# Editing a minibinder against FliW

The target is the bacterial flagellar assembly factor FliW.

Target sequence: MLTVSTTRFGDILIEEDRVIHFPEGLLGFPDQKAFIIQQHKPGSFFYWLQSINLPYLAFVIINPFLGEKDYLKELPPSDQLYFNGIEDGHTLALALVTIKPESVPPLTMNLVGPVIINLENRIGRQVVLSTTRFSCRHPLVLAQ

Starting binder sequence: SEEEYFRLFFRIVRYNNSEYVFGNKEGREMFKDLLVVVMVVLGPSEEEAEEIVDEFLERLEEEYEREKEQ

Predicted structure:
């Protein structure tokens, strides 16, 4: 068991095999290479990508297909390759959510830089897609 | 302040098709979950966030019912 200190949720006790390793970190955080994913609450569409090493560092993440049903289908074929394994449950794809109350819109998701996680070996990476169809500040609209 | 949160919540509901919130229990729960997450990112504890969001949604529902009766 591993204790993960977090500023938002206190200490979280998790199995060590729940850690997701990011050999290249995340964009803007190349030195942060170990995270856990916590569902916000049972049944929530929102998750937290929480740094193991920095209690204050966590990202809100969401299944991008909730905000864009045809996300994968509308990507170029070269981009689609990053998503291999998603339908058979071996791959997890997540979009980072940005919350800026003063922005219009105040909520966006990054559909150009998704987080891709191989669930068999628990290696994650943030990839940069070649698409021009979507935005790194794509409006988050859930009820369509 | 609570008023500032409510103004933000109204904007979020408008961008996320607010009609879904009123006529659908599943939609209402999804928007509650979203608003709570937004508040937790902005600083409040989850307990504080749930309390404020519940108050917002109750007021929104009361206004909807008031409009129906007029």
């Amino acid at each position: 068991m591993l204790t993960v200190s977090t500023t938002r949720f206190g200490d979280i006790l998790i199995e060590e095999d729940r850690v997701i390793h990011f050999p290249e970190g995340l964009l803007g955080f190349p030195d942060q290479k170990a995270f856990i994913i916590q569902q916000h609450k049972p049944g929530s569409f929102f998750y937290w990508l929480q740094s193991i090493n920095l209690p204050y560092l966590a990202f809100v993440i969401i299944n991008p297909f909730l905000g864009e049903k045809d996300y994968l289908k509308e990507l170029p074929p070269s981009d689609q390759l990053y998503f291999n394994g998603i339908e058979d449950g071996h791959t997890l794809a997540l979009a980072l959510v940005t919350i800026k109350p003063e922005s219009v819109p105040p909520l966006t998701m990054n559909l150009v830089g998704p987080v891709i996680i191989n669930l068999e070996n628990r290696i994650g990476r943030q990839v940069v897609l070649s698409t021009t169809r979507f935005s790194c500040r794509h409006p988050l609209v859930l009820a369509q | 302040s609570e008023e500032e949160y409510f103004r933000l919540f109204f904007r979020i509901v408008r961008y996320n098709n607010s009609e879904y919130v009123f006529g659908n229990k599943e939609g209402r729960e999804m928007f509650k979950d979203l608003l709570v997450v937004v508040m937790v990112v902005l600083g409040p504890s989850e307990e504080e966030a749930e309390e404020i969001v519940d108050e917002f949604l109750e007021r929104l529902e009361e206004e909807y019912e008031r409009e129906k009766e007029q």

All structures and binding effects described here are predicted by computation, and none has been measured in a laboratory.

1. The variant N17R+F31K+E46L has much lower predicted affinity than the starting design, which remains the incumbent, the best design so far. The binder's Asn17 and Phe31 have no regular partner on the target, and its Glu46 only grazes target His40 and Lys41. The variant cannot be placed reliably on FliW, and these sparse contacts do not explain why. Swapping an aromatic ring for a charge at position 31 might disturb the binder's own fold.

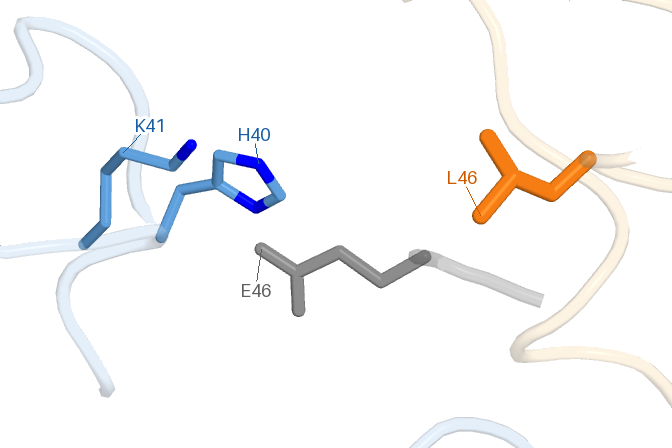
E46L near target His40 and Lys41, with the variant laid onto the earlier pose, the old side chain gray, the new one orange and target residues blue. In every panel, a dashed line is a polar contact in that particular model; the text counts only contacts that most of the models share.

2. With I12W+M30V+F31D, predicted binding is far weaker, and the incumbent stays. Ile12, in the binder's first helix, rests against target Leu107, while Met30, in its third helix, lies against target Phe45 and Leu142. No dependable complex emerges after the edits. Tryptophan may be too bulky and valine too short to preserve those greasy contacts, but Phe31 is also replaced again, so the cause is unresolved.

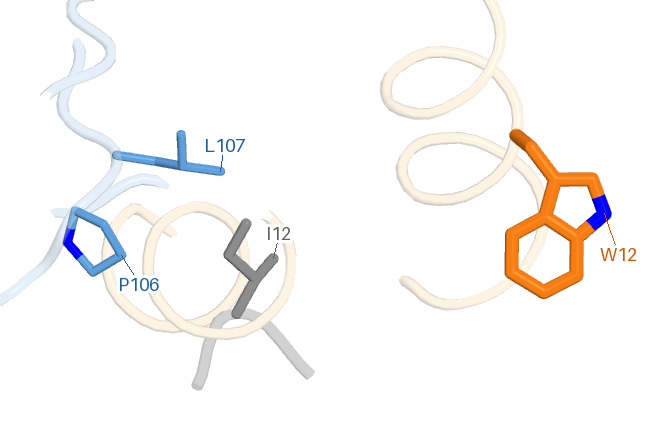
I12W beside target Pro106 and Leu107, with the variant laid onto the earlier pose.

3. Predicted affinity is much lower for L8M+R11G+E46Y, which is discarded. In the incumbent's first helix, Leu8 nestles against target Pro101 and Pro106, and Arg11 hydrogen-bonds to the backbone of target Pro101 and Ser103. Glycine cannot make those side-chain bonds and tends to destabilize helices. That could account for the variant's uncertain placement, although the new methionine or the large ring at binder position 46 may contribute.

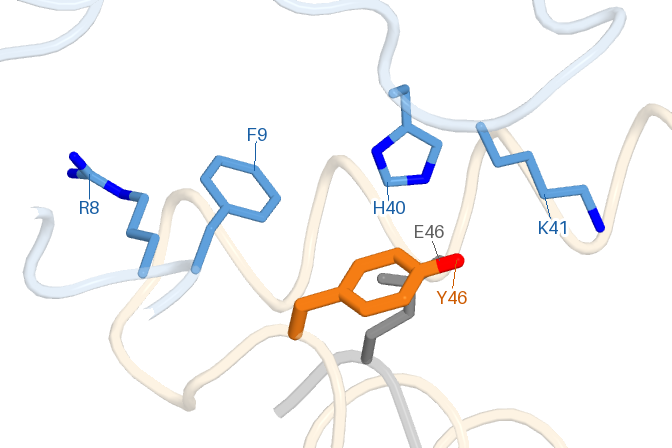
E46Y with target Arg8, Phe9, His40 and Lys41.

4. M30V+D33N+V41M gives weaker predicted binding and is not kept. All three edits lie in the binder's third helix. Val30 still reaches target Phe45 but not Leu142, and Asn33 only brushes target Ser44 and Phe46, without the hydrogen bond that Asp33 makes to Ser44. Binder residue 41 trades target Trp48 for Val60 and Thr98 while keeping Ile99. Elsewhere, binder Leu8 and Leu42 gain target Ile99, and binder Tyr15 loses target Pro106. The new contacts apparently fail to make up for the old ones.

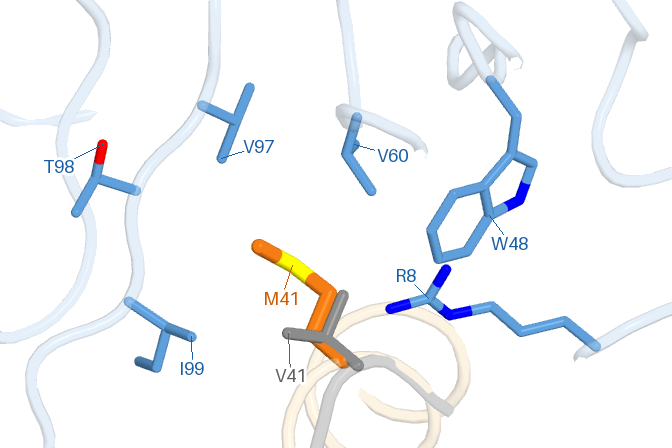
V41M among target Trp48, Val60, Thr98 and Ile99.

5. For F31Y+L34A+V41I, predicted binding is much weaker, leaving the incumbent in place. Binder Leu34 sits against target Phe46 and Leu107, and binder Val41 against target Trp48 and Ile99. Alanine would remove much of the first hydrophobic contact, while isoleucine might crowd the second. These remain inferences, because the variant has no trustworthy bound structure and also alters binder Phe31.

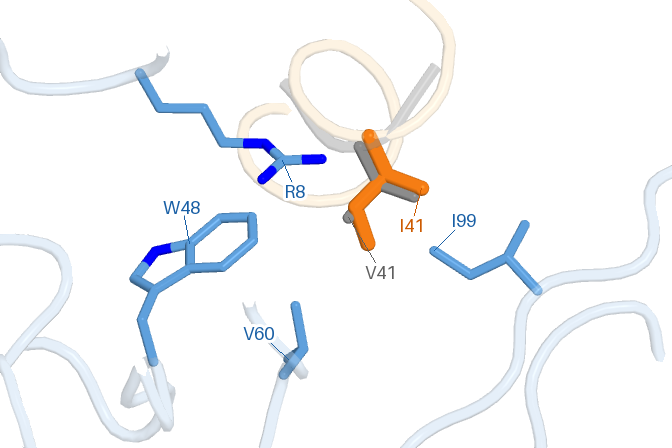
V41I near target Trp48, Val60 and Ile99.

6. The variant L8F+Y20F+L34F is dropped, with far lower predicted affinity. Rigid rings replace binder Leu8, beside target Pro101 and Pro106, and binder Leu34, beside target Phe46 and Leu107. Binder Tyr20, which touches target Ala143, loses only its hydroxyl. The prediction settles on no clear binding arrangement. Phenylalanine is hydrophobic like leucine, but it may be the wrong shape for one or both leucine sites.

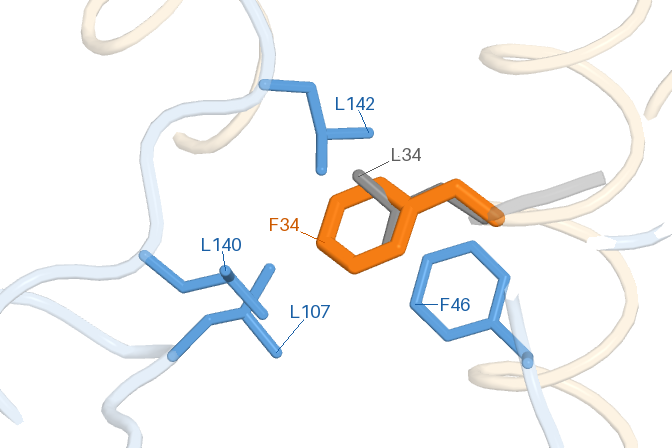
L34F with target Phe46, Leu107, Leu140 and Leu142.

7. V41A+P44E+E46D has higher predicted affinity and becomes the incumbent. Binder Ala41 keeps target Trp48 but gives up Ile99, which binder Leu42 now touches. The shorter Asp46, in the binder's fourth helix, hydrogen-bonds to target His40, which glutamate only grazed. Binder loop position 44 has no lasting target contact as either proline or glutamate. Binder Val40 also gains target His40, and binder Asp33 bonds to the backbone of target Phe45. A smaller residue 41 may let the helix seat better, but no single edit can be credited.

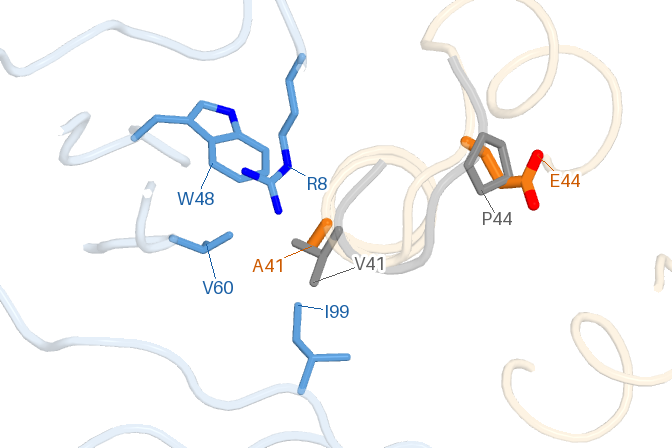
V41A and P44E with target Arg8, Trp48, Val60 and Ile99.

8. D33E leaves predicted affinity about the same, so the incumbent keeps Asp33. The longer glutamate still hydrogen-bonds to target Ser44 and lies against Ser44 and Phe46, though it loses the bond to the Phe45 backbone. That bond seems dispensable, and either acid appears to suit this target loop.

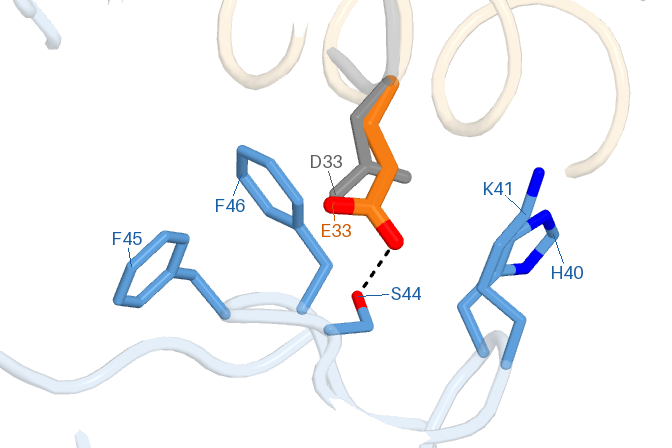
D33E beside target Ser44, Phe45 and Phe46.

9. Predicted binding is far weaker with L8M+N16K+L42Q, and none of these edits is kept. Binder Met8 holds target Pro101 but loses Pro106. Binder Lys16 touches target Val141 without asparagine's hydrogen bond to the Leu142 backbone, a bond that binder Asn17 now makes. Polar Gln42 only skims target Ile99 and Pro101, where leucine fits closely. New contacts from binder Ile12 to target Pro106 and binder Tyr15 to target Pro139 do not rescue the variant. Lost hydrophobic packing is a plausible cause.

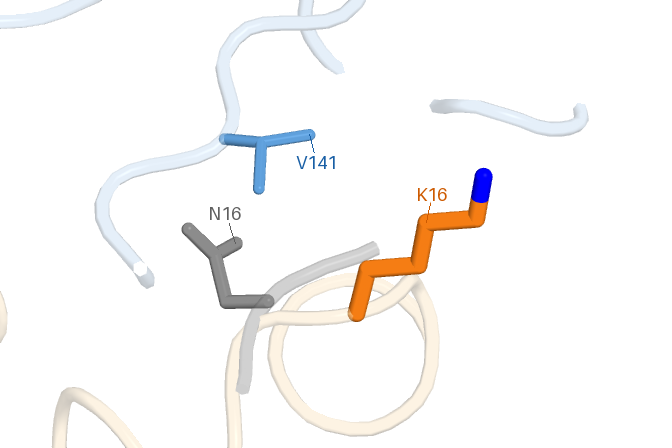
N16K beside target Val141, with the old binder laid onto the new pose.

10. With Y15E, predicted binding is essentially unchanged, and Tyr15 stays. This residue in the binder's first helix leans on target Pro105 as either tyrosine or glutamate. The carbon stem of glutamate may supply enough surface for the contact, so the aromatic ring does not appear necessary.

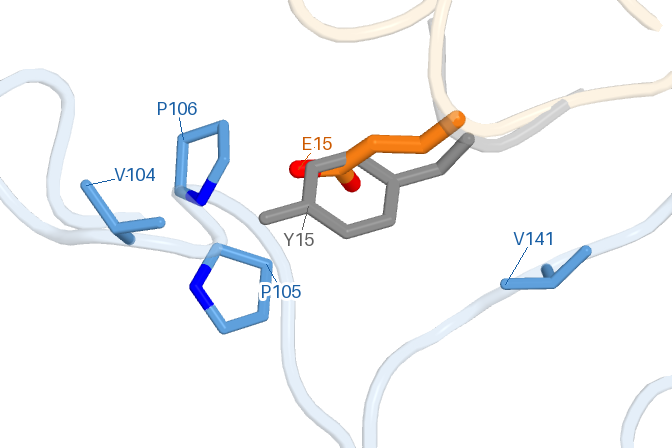
Y15E with target Val104, Pro105, Pro106 and Val141.

11. V37L+V40T+E50D has much lower predicted affinity and is set aside. Binder Leu37 keeps target His40, Phe46 and Val60 and adds Trp48. Binder Thr40 hydrogen-bonds to target His40 but loses valine's contact with Trp48 and its backbone bond to target Arg8. Binder Asp50 preserves the salt bridge to target Lys41. Elsewhere, binder Asp33 gains contact with target Phe45, but binder Leu42 leaves target Ile99 and binder Asp46 loses its bond to His40. Extra bulk at 37 or polarity at 40 may unseat the helix despite the new contacts.

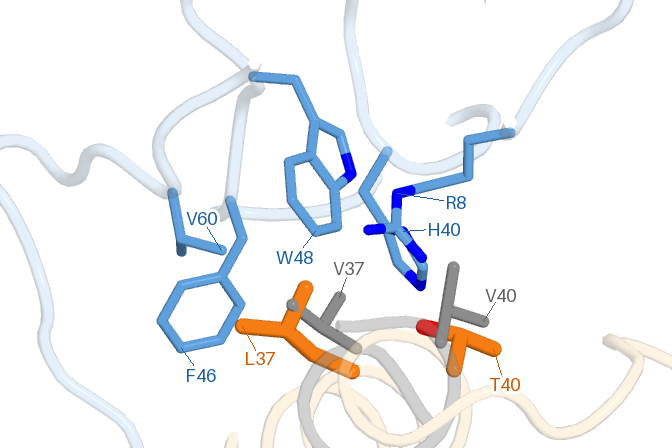
V37L and V40T among target Arg8, His40, Phe46, Trp48 and Val60.

12. E69G makes no appreciable difference to predicted affinity and is not adopted. The position lies at the far end of the binder's fourth helix and does not engage the target before or after the edit. Glycine probably costs little so near the chain's end, where helices often fray anyway.

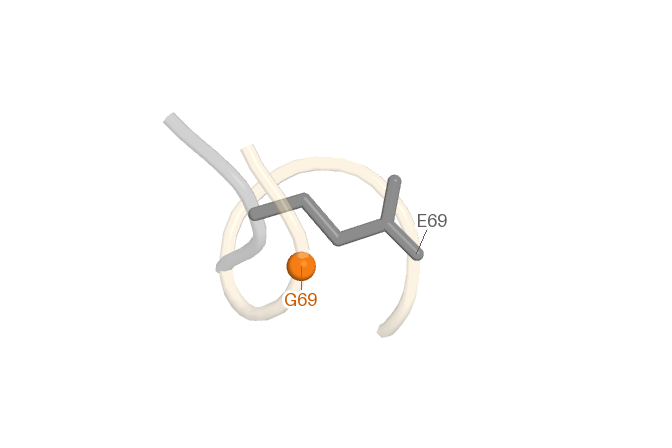
E69G, with no target residue close enough to be drawn.

13. Predicted binding holds level with Y20F, so the incumbent retains tyrosine. Either ring, projecting from the binder's second helix, rests on target Ala143, suggesting that the hydroxyl adds little. This edit is therefore unlikely to explain the loss in variant 6 by itself, which points toward that variant's leucine replacements.

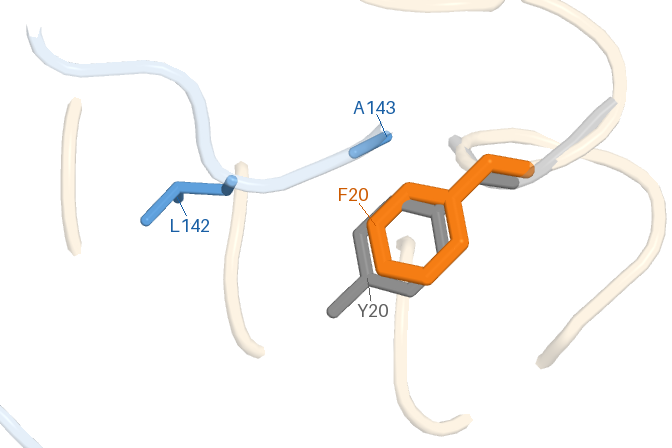
Y20F next to target Leu142 and Ala143.

14. For I12L+V37G+L42V, predicted affinity is far lower, and the incumbent stands. Binder Ile12 contacts target Leu107, binder Val37 meets target His40, Phe46 and Val60, and binder Leu42 covers target Ile99 and Pro101. The edited binder finds no convincing position on FliW. Glycine would leave a gap and loosen the third helix, and valine may fall short at 42, although the effects cannot be separated.

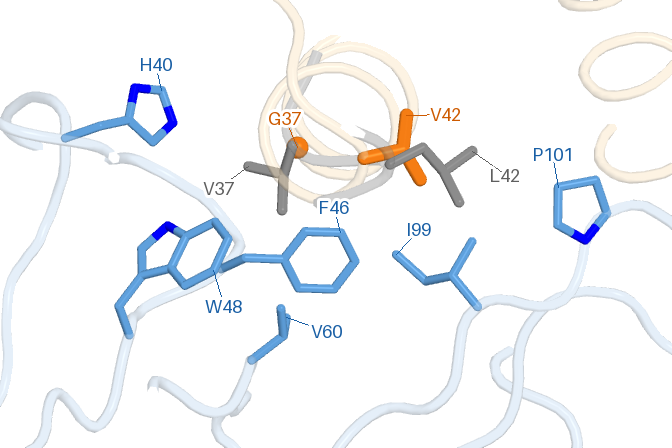
V37G and L42V with target His40, Phe46, Val60, Ile99 and Pro101.

15. V40I yields similar predicted binding and is not carried forward. Binder Ile40 keeps target Trp48 and the backbone bond to target Arg8, and it lies against Arg8 and Phe9 instead of His40. Binder Val37 gains Trp48. However, binder Asp46 loses its bond to His40, and binder Asp33 loses its packing against target Ser44 and its bond to the Phe45 backbone. The gains and losses seem to cancel.

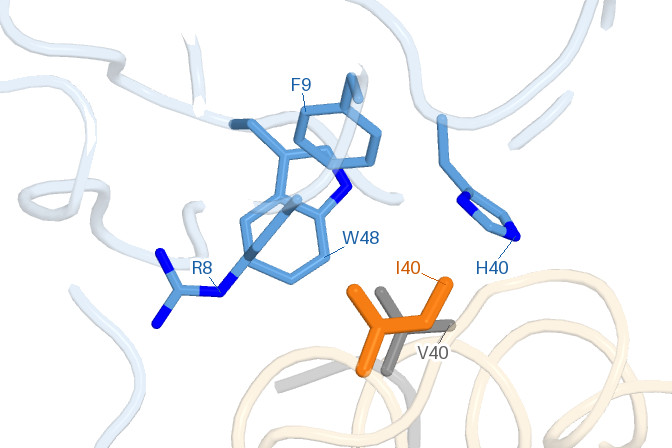
V40I among target Arg8, Phe9, His40 and Trp48.

16. The variant R11Q+D33V+L42H has much weaker predicted binding and is rejected. Binder Arg11 bonds to the backbone of target Pro101 and Ser103 and touches Pro106, all of which the shorter glutamine may struggle to reach. Valine cannot reproduce the side-chain hydrogen bond from binder Asp33 to target Ser44. Histidine brings polarity to binder position 42, facing target Ile99 and Pro101. The resulting complex is too uncertain to show which change matters most.

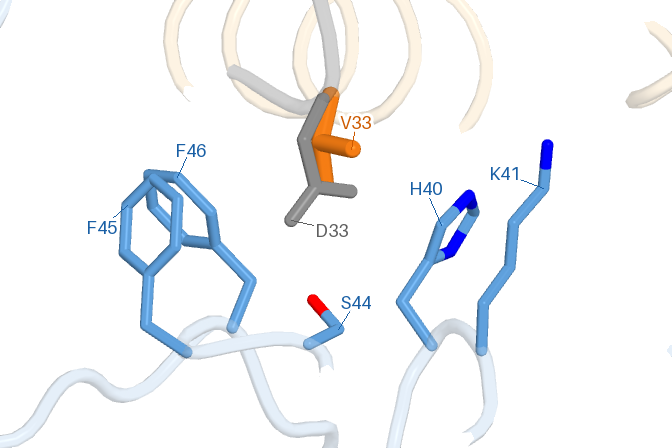
D33V near target Ser44, Phe45 and Phe46.

17. With L42T, predicted affinity is lower, so Leu42 stays. The binder's leucine lies against both target Ile99 and Pro101, whereas threonine loses Pro101 and makes only glancing contact with Ile99. This single edit suggests that the site needs a hydrophobic side chain with enough reach. The glutamine, valine and histidine tried here alongside other edits fit that reading, each being more polar or shorter than leucine.

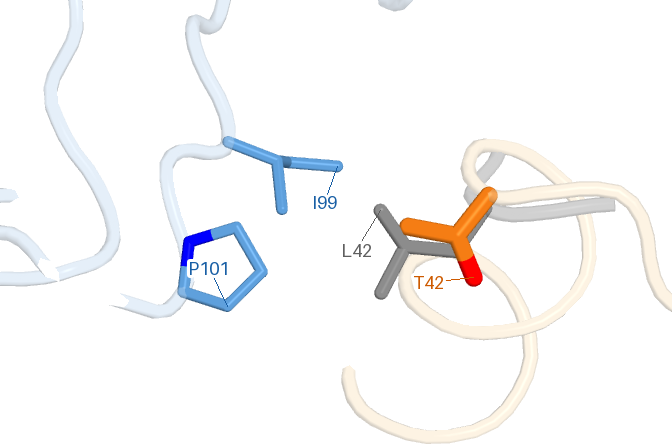
L42T facing target Ile99 and Pro101.

18. N16Y gives stronger predicted binding, and this variant is the new incumbent. In the loop after the binder's first helix, Tyr16 keeps asparagine's hydrogen bond to the target Leu142 backbone and adds close contact with Val141 and Leu142. Binder Tyr15 gains target Val141 and binder Tyr20 gains target Gln144, while binder Leu34 loses Leu142. The likely benefit is covering the target's hydrophobic tail while preserving the bond, a combination that lysine does not achieve in variant 9.

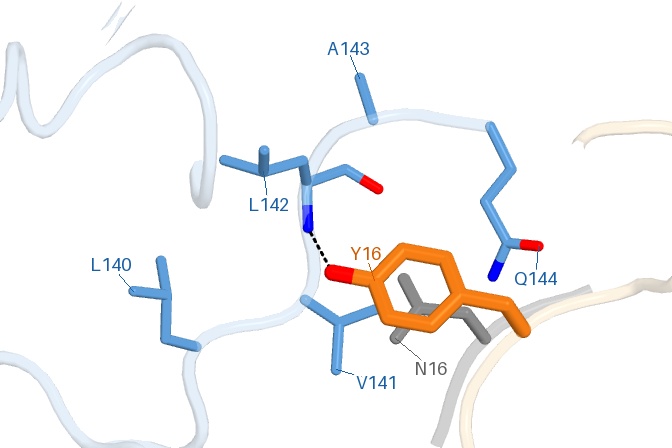
N16Y along the target stretch from Leu140 to Gln144.

19. Predicted affinity hardly moves with M30E, and the incumbent keeps methionine. Binder Glu30 still touches target Phe45 but releases Leu142, which binder Leu34 picks up, while binder Asp33 loses contact with target Phe46. The site seems to tolerate a charge, perhaps because Leu34 compensates. Valine at 30 gives up the same Leu142 contact in variant 4, so that loss alone may not explain the result there.

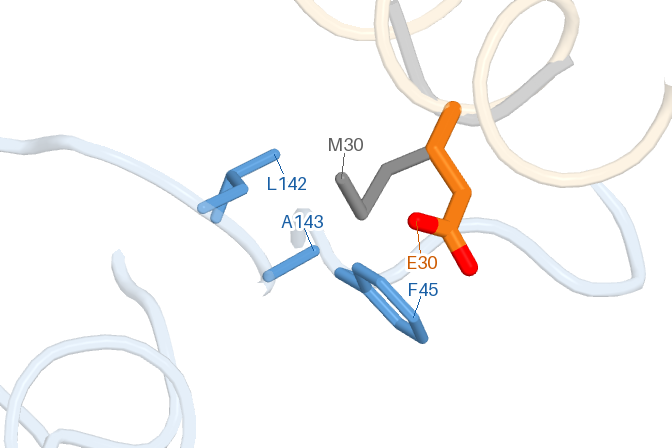
M30E near target Phe45, Leu142 and Ala143.

The best design overall is variant 18, which carries N16Y+V41A+P44E+E46D. It has higher predicted affinity than the starting binder, and its interface is modelled with confidence.

Final binder sequence: SEEEYFRLFFRIVRYYNSEYVFGNKEGREMFKDLLVVVMVALGESDEEAEEIVDEFLERLEEEYEREKEQ

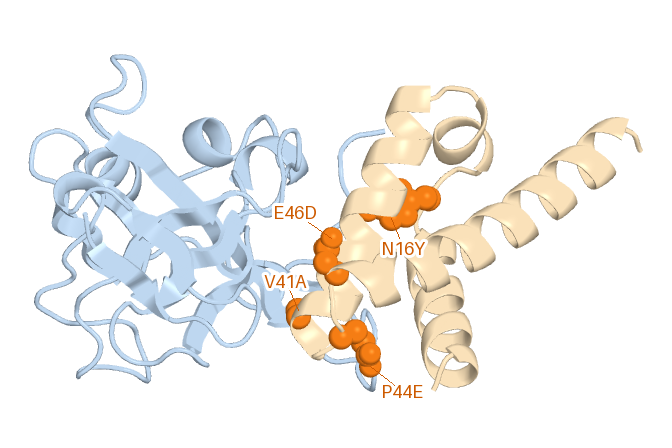
The final complex, with the target pale blue, the binder pale orange and the side chains that differ from the start shown as orange spheres.

The predictions favor a binder whose third helix presents modestly sized hydrophobic side chains to FliW. Binder Leu34, Val37, Val38, Val40 and Leu42 together cover target Phe46, Trp48, Val60, Ile99, Pro101 and Leu107, with Leu8 and Ile12 extending the patch from the first helix. Leucine at 42 has direct support from a single edit, and position 40 accepts valine or isoleucine. Alanine at 41 is favored only in combination with Glu44 and Asp46.

Around this core, the predictions favor tyrosine at binder position 16, against target Val141 and Leu142, and an acid at 33 for target Ser44. The best design also uses Arg11 to bond to the backbone of target Pro101 and Ser103, Asp46 to bond to target His40, and Glu50 to pair with target Lys41. Binder positions 15, 20, 30 and 69 each tolerate a substitution with little predicted effect.

The clearest thing to avoid is a short, polar residue at binder position 42. Evidence from combined edits also cautions against glycine at 11 or 37, resizing Leu34 or Val37, enlarging residue 41, and replacing Leu8, the acid at 33, or Phe31, even though Phe31 has no regular target contact.